Substitutions in a minibinder designed against Simkania flagellar protein FlgN

The target is flagellar protein FlgN from Simkania.

Target sequence: MSTQKKRQDSRKYDELQALLKQEINLCHEILSQMSQQEYLMLIGELEMRMQLDIDLKPLVKQFNTLEKKRNILTEELLHLAPLHSTLADLLDPIDETDAETMILLEKHQTLVKKIADQKERNNSLQKMIQKEGTLDPMSPALRSHMIYDSKSQKPLLITIDYPNKMN

Starting binder sequence: DDDDDDDDDEAFRRELEKQIFLRQYENLAEFLEDEDDDEALAELEEIAEQLLEAFDNGDFEEIQELHEEFAEFFREFYERRLQKK

Backbone model:
Amino acid sequence: MSTQKKRQDSRKYDELQALLKQEINLCHEILSQMSQQEYLMLIGELEMRMQLDIDLKPLVKQFNTLEKKRNILTEELLHLAPLHSTLADLLDPIDETDAETMILLEKHQTLVKKIADQKERNNSLQKMIQKEGTLDPMSPALRSHMIYDSKSQKPLLITIDYPNKMN
Amino acid sequence: DDDDDDDDDEAFRRELEKQIFLRQYENLAEFLEDEDDDEALAELEEIAEQLLEAFDNGDFEEIQELHEEFAEFFREFYERRLQKK
Repeated sequence: MSTQKKRQDSRKYDELQALLKQEINLCHEILSQMSQQEYLMLIGELEMRMQLDIDLKPLVKQFNTLEKKRNILTEELLHLAPLHSTLADLLDPIDETDAETMILLEKHQTLVKKIADQKERNNSLQKMIQKEGTLDPMSPALRSHMIYDSKSQKPLLITIDYPNKMN
Repeated sequence: DDDDDDDDDEAFRRELEKQIFLRQYENLAEFLEDEDDDEALAELEEIAEQLLEAFDNGDFEEIQELHEEFAEFFREFYERRLQKK
């Protein structure tokens, strides 16, 4: 059996890790900028918020480019796997390299979800501003917006403290 | 009108700003730890301590100034990475 084929698969897994690390770094940058947009909208600095939309465009473009490369690589790795296999199904948790890849996949999934949640939060604030011109602290919509249960990703009834008076 | 309701609204808004900052801090600290950038992490921790003290003191001008400093620090960090392509 060819050592070249085993080495070629190892190279693909190394490339997968490199892509995941780059995407994770971009996710951190994107999430940080989007969280700053939320703050700027809350304090009424809408021009600075709009500047971050411009700054986010190249980051999102770079992420999409890396995602396309990773999707192609993932299809190549899954080509010989049983039908309906996921990339995680190909990884051996006892192998140190595969264990690192599993950690990167979990970080990536978590960050993508955090970005999606932040985007929804920002869209919600933007809609309030478009309707009312400002953010009103007395608005039930704003008060419910600022509470998430990280497990459920749904707004909870708010109090001043999480979880309010159960200390 | 000097209703106490306005004071409660300001306290609620302050708590929202603090919670947004805490989320930002946690996400950025995780990022800097993943990068093994101890110098940046120490700077982040210093800014965060000052910001949390400003929240406790209710010093809104200081909160805004520190948040802008925080945002500019990380904007410069990210711009350097974009220029490396």

Every binding outcome, like every structure, comes from computational prediction rather than measurement.

With p.Phe74Asn in the binder's third helix, predicted binding to the target gets better. Phe74 has no stable target contact, and the smaller, polar Asn74 only grazes target Ser32. Binder Phe31 also loses its packing against target Glu29, and binder Asp34 its hydrogen bond to target His28, so the contacts do not explain the gain. This variant becomes the current lead.

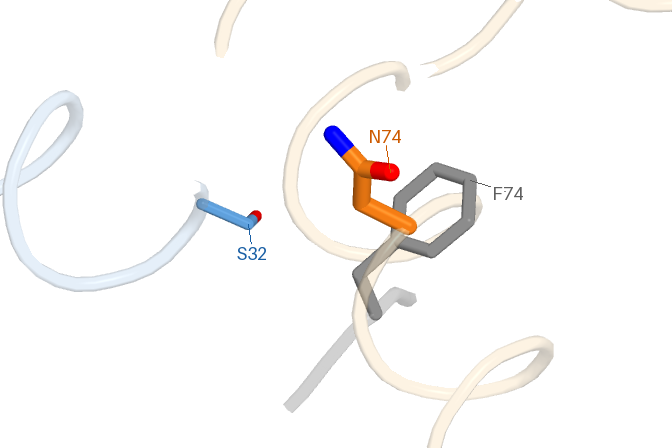
The p.Phe74Asn site and target Ser32, with the old side chain in gray, the new one in orange and the target in blue. In every panel, a dashed line is a polar contact in that particular model; only those that persist from model to model count as bonds in the text.

The binder with p.Glu17Pro, in the first helix, should bind about as avidly as the current lead. Proline rests against target Tyr39 as glutamate does, suggesting that this contact needs no negative charge. The substitution is not retained.

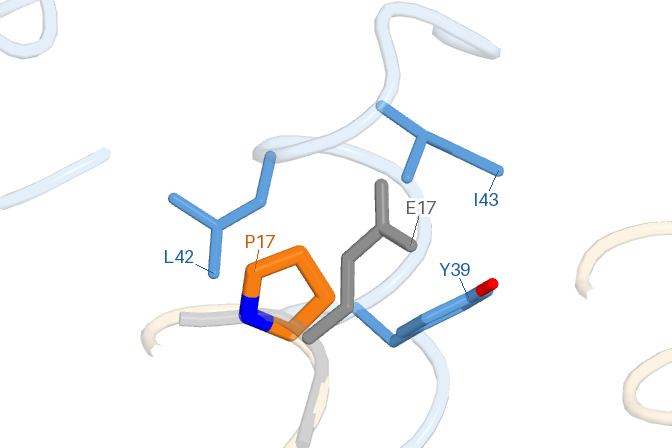
The p.Glu17Pro site with target Tyr39, Leu42 and Ile43.

The first-helix substitution p.Ile20Glu is predicted to render the binder far less potent at binding than the current lead. Ile20 nestles against target Glu38 and Tyr39, whereas the Glu20 variant cannot be placed reliably on the target. Replacing a hydrophobic side chain with an acid beside target Glu38 probably costs packing and adds repulsion. Ile20 stays.

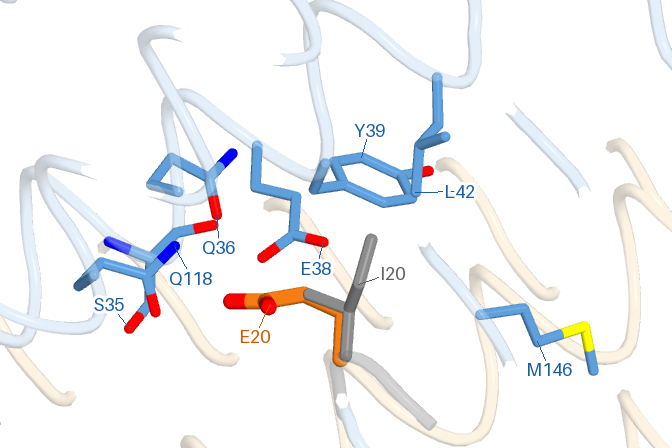
The p.Ile20Glu site with target residues including Glu38, Tyr39 and Leu42.

For p.Leu16Met, also in the first helix, modelled binding stays about where it was. Both side chains lie against target Leu42, Leu142 and Met146, a hydrophobic patch that seems to accept either nonpolar shape. The current lead keeps Leu16.

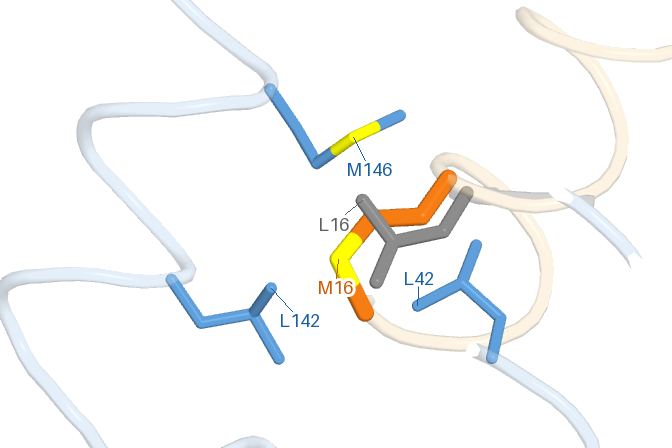
The p.Leu16Met site with target Leu42, Leu142 and Met146.

The binder with p.His67Gln, in the third helix, is expected to bind more avidly than the current lead. His67 hydrogen-bonds to target Gln36 and leans on target Tyr39; Gln67 keeps only the latter contact. Farther along the helix, new hydrogen bonds join binder Tyr78 to the backbone of target His28 and binder Arg81 to target Asn25, so the benefit may come from a better-seated helix. The substitution is carried forward.

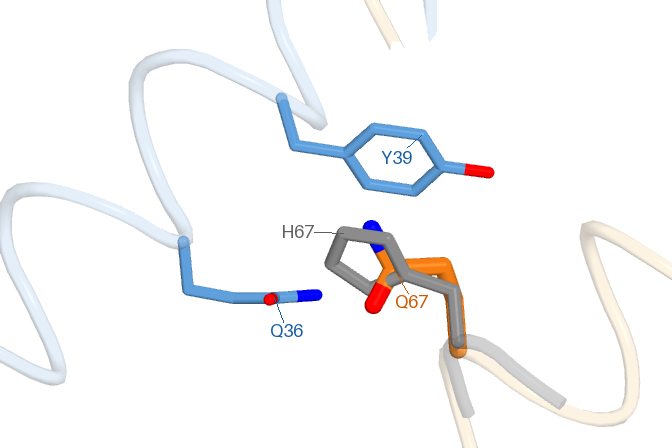
The p.His67Gln site with target Gln36 and Tyr39.

Introduced again on this background, p.Leu16Met is predicted to leave the binder about as potent at binding as the current lead. Methionine once more reproduces leucine's contacts with target Leu42, Leu142 and Met146, with no apparent benefit from its longer, more flexible chain. It is not adopted.

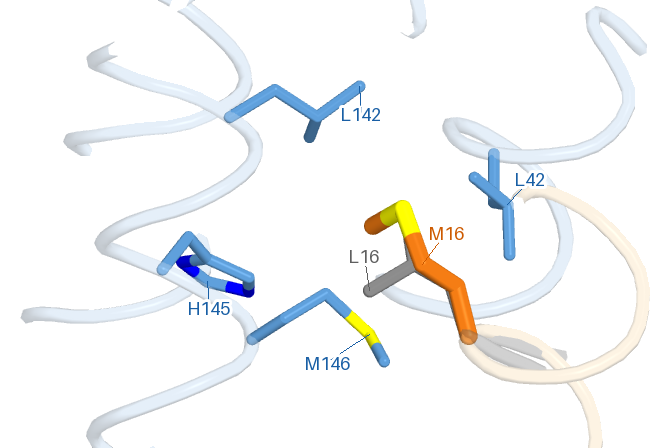
The p.Leu16Met site with target Leu42, Leu142, His145 and Met146.

When it comes to p.Phe31Asp, in the first helix, computed binding gets far worse. The Phe31 ring lies against target Asn25 and His28. Asp31 still touches target His28, adding a hydrogen bond to it and a salt bridge to target Lys107, but the Asn25 contact disappears, as does the bond from binder Tyr78 to the target His28 backbone. On this background, the new polar contacts apparently fail to offset those losses. Phe31 is retained.

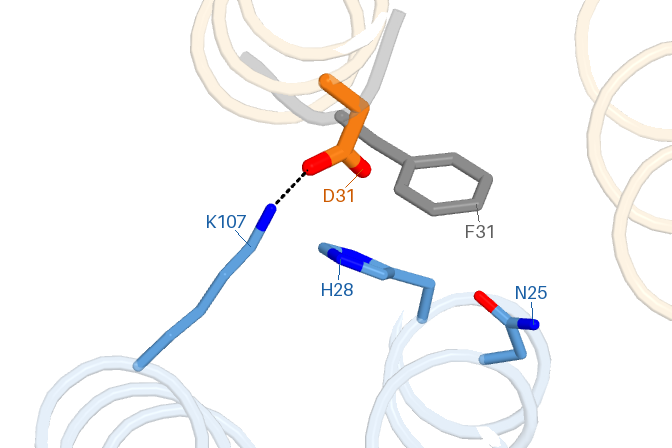
The p.Phe31Asp site with target Asn25, His28 and Lys107.

The binder with p.Asp34Gln, late in the first helix, is expected to bind about as avidly as the current lead. A salt bridge to target Lys107 becomes a hydrogen bond, and binder Arg81 loses its bond to target Asn25. A neutral polar partner seems adequate for this lysine, but the current lead is unchanged.

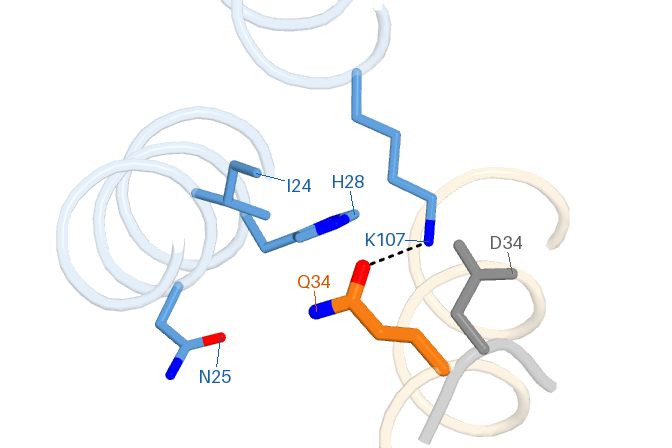
The p.Asp34Gln site with target Ile24, Asn25, His28 and Lys107.

The first-helix substitution p.Gln24Arg is predicted to leave binding potency level with that of the current lead. Gln24 touches target Ser35 and hydrogen-bonds to target Gln36. Arginine, also a hydrogen-bond donor, preserves both interactions and adds packing against the same glutamine to no evident advantage. Gln24 stays.

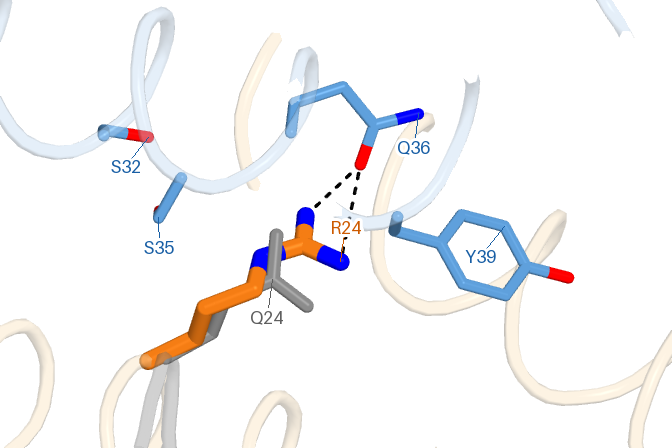
The p.Gln24Arg site with target Ser32, Ser35, Gln36 and Tyr39.

With p.Phe55Tyr, in the second helix, predicted binding improves. Phe55 makes no persistent contact with the target, and Tyr55, with its added hydroxyl, only brushes target Tyr39. Binder Arg13 gains a hydrogen bond to the backbone of target Leu42, so the effect may be indirect. This variant becomes the current lead.

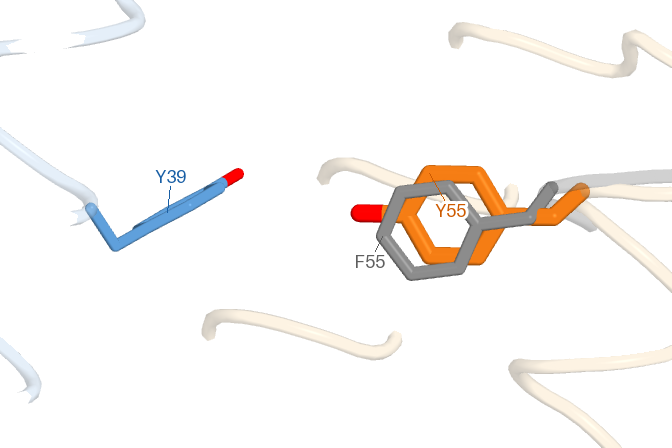
The p.Phe55Tyr site with target Tyr39.

The binder with p.Asp9Lys/p.Tyr78Leu is expected to bind far less avidly than the current lead. In the first helix, Lys9 sits against target Pro137 and Met138 as Asp9 does, despite the reversed charge. In the third, Tyr78 covers target His28, Glu29 and Ser32 and bonds to the His28 backbone, whereas Leu78, lacking both ring and hydroxyl, touches only target Glu29 and Gln33. Binder Arg23 also loses its salt bridge to target Asp149, although binder Asn74 gains a hydrogen bond to target Ser32. Loss of the tyrosine is a plausible cause, but neither substitution is tested alone. Both are discarded.

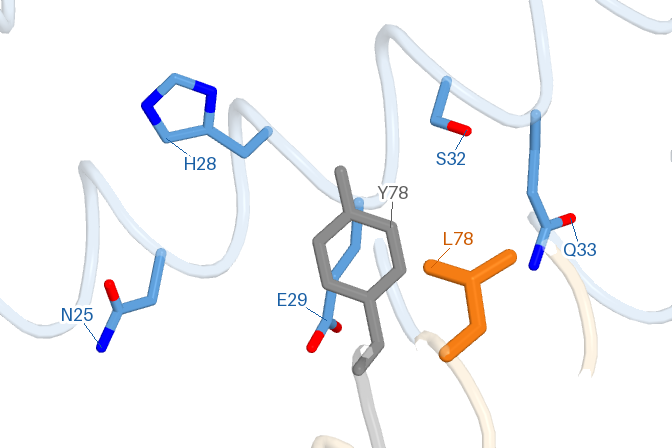
The p.Tyr78Leu site with target residues including His28, Glu29, Ser32 and Gln33.

The first-helix pair p.Gln19Glu/p.Arg23Phe is predicted to render the binder less potent at binding than the current lead. Binder residue 19 skims target Met146 in either form. Arg23 forms salt bridges with target Glu38 and Asp149 while lying against the like-charged target Arg121; Phe23 instead meets target Leu31 and Lys114. Elsewhere, binder Asp9 gains a salt bridge to target Arg143 and binder Asn74 a hydrogen bond to target Ser32, while binder Leu16 loses contact with target Leu142. The missing arginine bridges may account for the decline, though the two substitutions are not separated. Neither is kept.

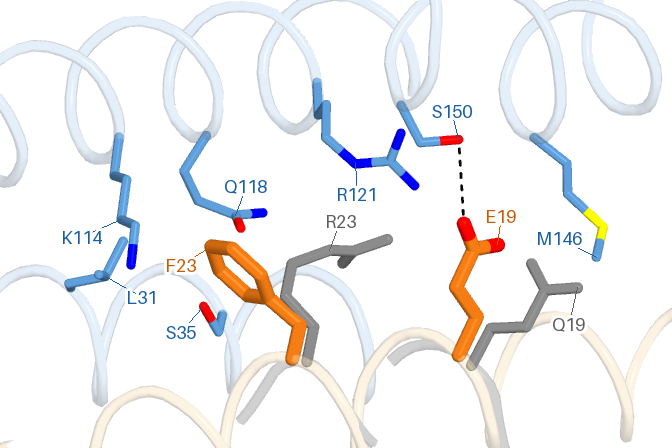
The p.Gln19Glu/p.Arg23Phe sites with target residues including Leu31, Lys114, Arg121 and Met146.

For p.Glu17Gln/p.Leu82Lys, modelled binding gets better. In the current lead, Glu17 contacts target Tyr39, Leu42 and Ile43; Gln17 keeps all but the leucine. In the third helix, Leu82 has no lasting target contact, whereas Lys82 forms a salt bridge with target Glu29. Binder Asn74 gains a hydrogen bond to target Ser32, and binder Arg13 loses its bond to the target Leu42 backbone. The new charge pair is a reasonable explanation, but its contribution is not isolated. Both substitutions are carried forward.

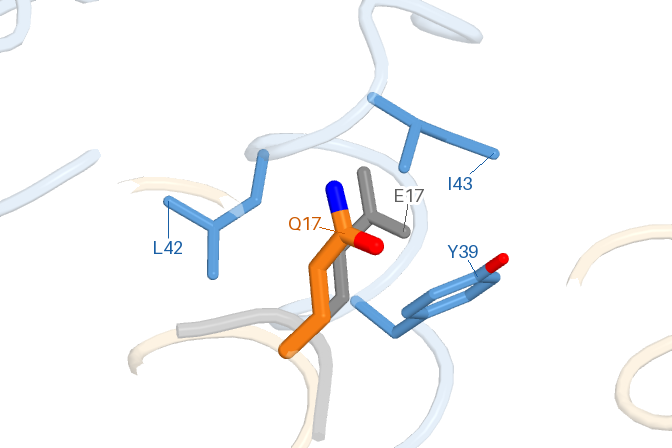
The p.Glu17Gln site with target Tyr39, Leu42 and Ile43.

The binder with p.Gln19Arg/p.Phe31Asp is expected to bind about as avidly as the current lead. Arg19 keeps glutamine's packing against target Met146 and adds a hydrogen bond to target Ser150. Asp31 retains the ring's contact with target His28 but not with target Asn25. Binder Asn27 trades its hydrogen bond to target Lys114 for bonds to the side chain and backbone of target His28, and binder Arg81 bonds to the target Asn25 backbone. These bonds may cushion the previously damaging aspartate, but whether the tolerance stems from Arg19 or the changed background is unresolved. The pair is not adopted.

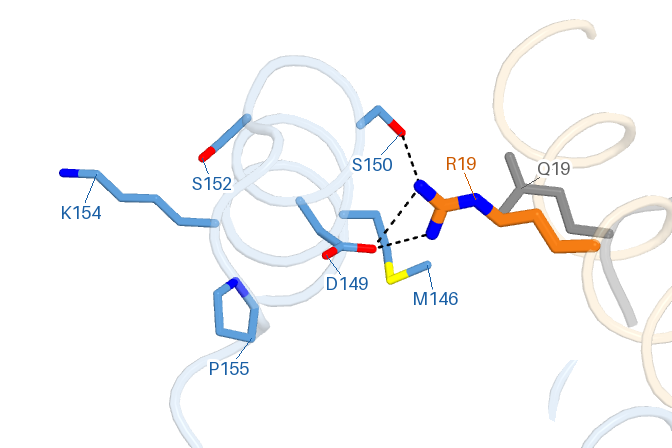
The p.Gln19Arg site of the paired variant, with target residues including Met146, Asp149 and Ser150.

On its own, p.Gln19Arg is predicted to leave the binder about as potent at binding as the current lead. Where Gln19 rests against target Met146, Arg19 now makes only glancing contact, and the bond to target Ser150 is absent. Arginine appears to offer no independent benefit, and Gln19 stays.

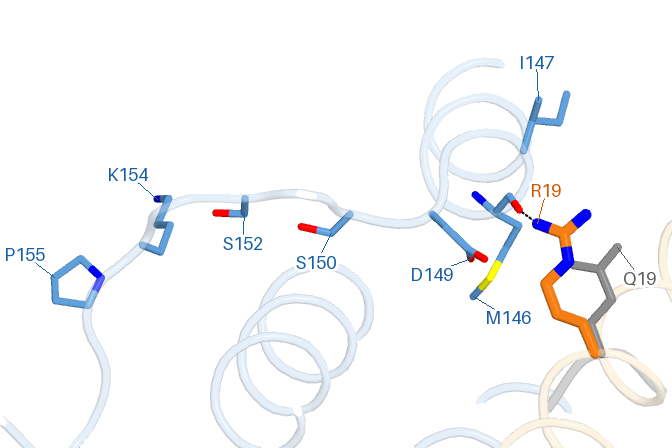
The p.Gln19Arg site with target residues including Met146, Ile147 and Ser150.

The best design overall carries p.Glu17Gln/p.Phe55Tyr/p.His67Gln/p.Phe74Asn/p.Leu82Lys. It is predicted to bind far better than the starting binder, and its interface is modelled with confidence.

Final binder sequence: DDDDDDDDDEAFRRELQKQIFLRQYENLAEFLEDEDDDEALAELEEIAEQLLEAYDNGDFEEIQELQEEFAEFNREFYERRKQKK

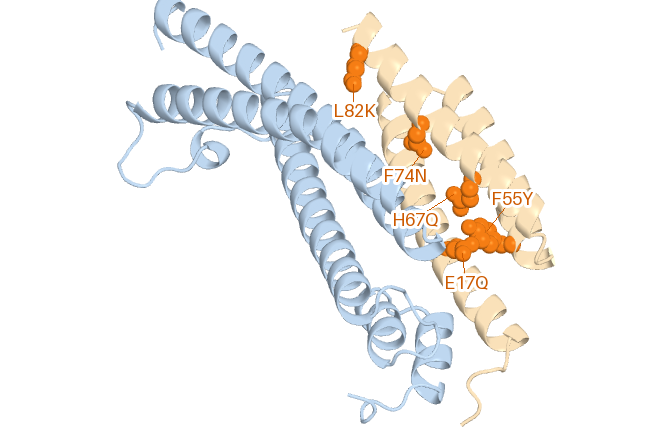
The whole final complex, with the target in pale blue, the binder in pale orange and side chains that differ from the start as orange spheres.

The predictions favor a binder whose first helix offers FlgN a hydrophobic face: Phe12 and Leu16 against target Leu142 and Met146, and Ile20 against target Glu38, Tyr39 and Leu42. Methionine serves equally at binder position 16, but glutamate at 20 is strongly disfavored. Along the same helix, they favor arginine at 23 for target Glu38 and Asp149, a hydrogen-bond donor at 24 for target Gln36, and an acid or amide at 34 for target Lys107. Phenylalanine is the safer choice at binder position 31, since aspartate is tolerated in one setting and very costly in another.

On the binder's third helix, the predictions favor glutamine at 67 beside target Tyr39, asparagine at 74 beside target Ser32, tyrosine at 78 over target His28 and lysine at 82 opposite target Glu29. Tyrosine is also preferred to phenylalanine at 55 in the second helix. The preferences at binder positions 23, 78 and 82 rest on paired substitutions and are less certain. With that caveat, the predictions argue against trading the polar contacts of binder Arg23 or Tyr78 for purely hydrophobic packing.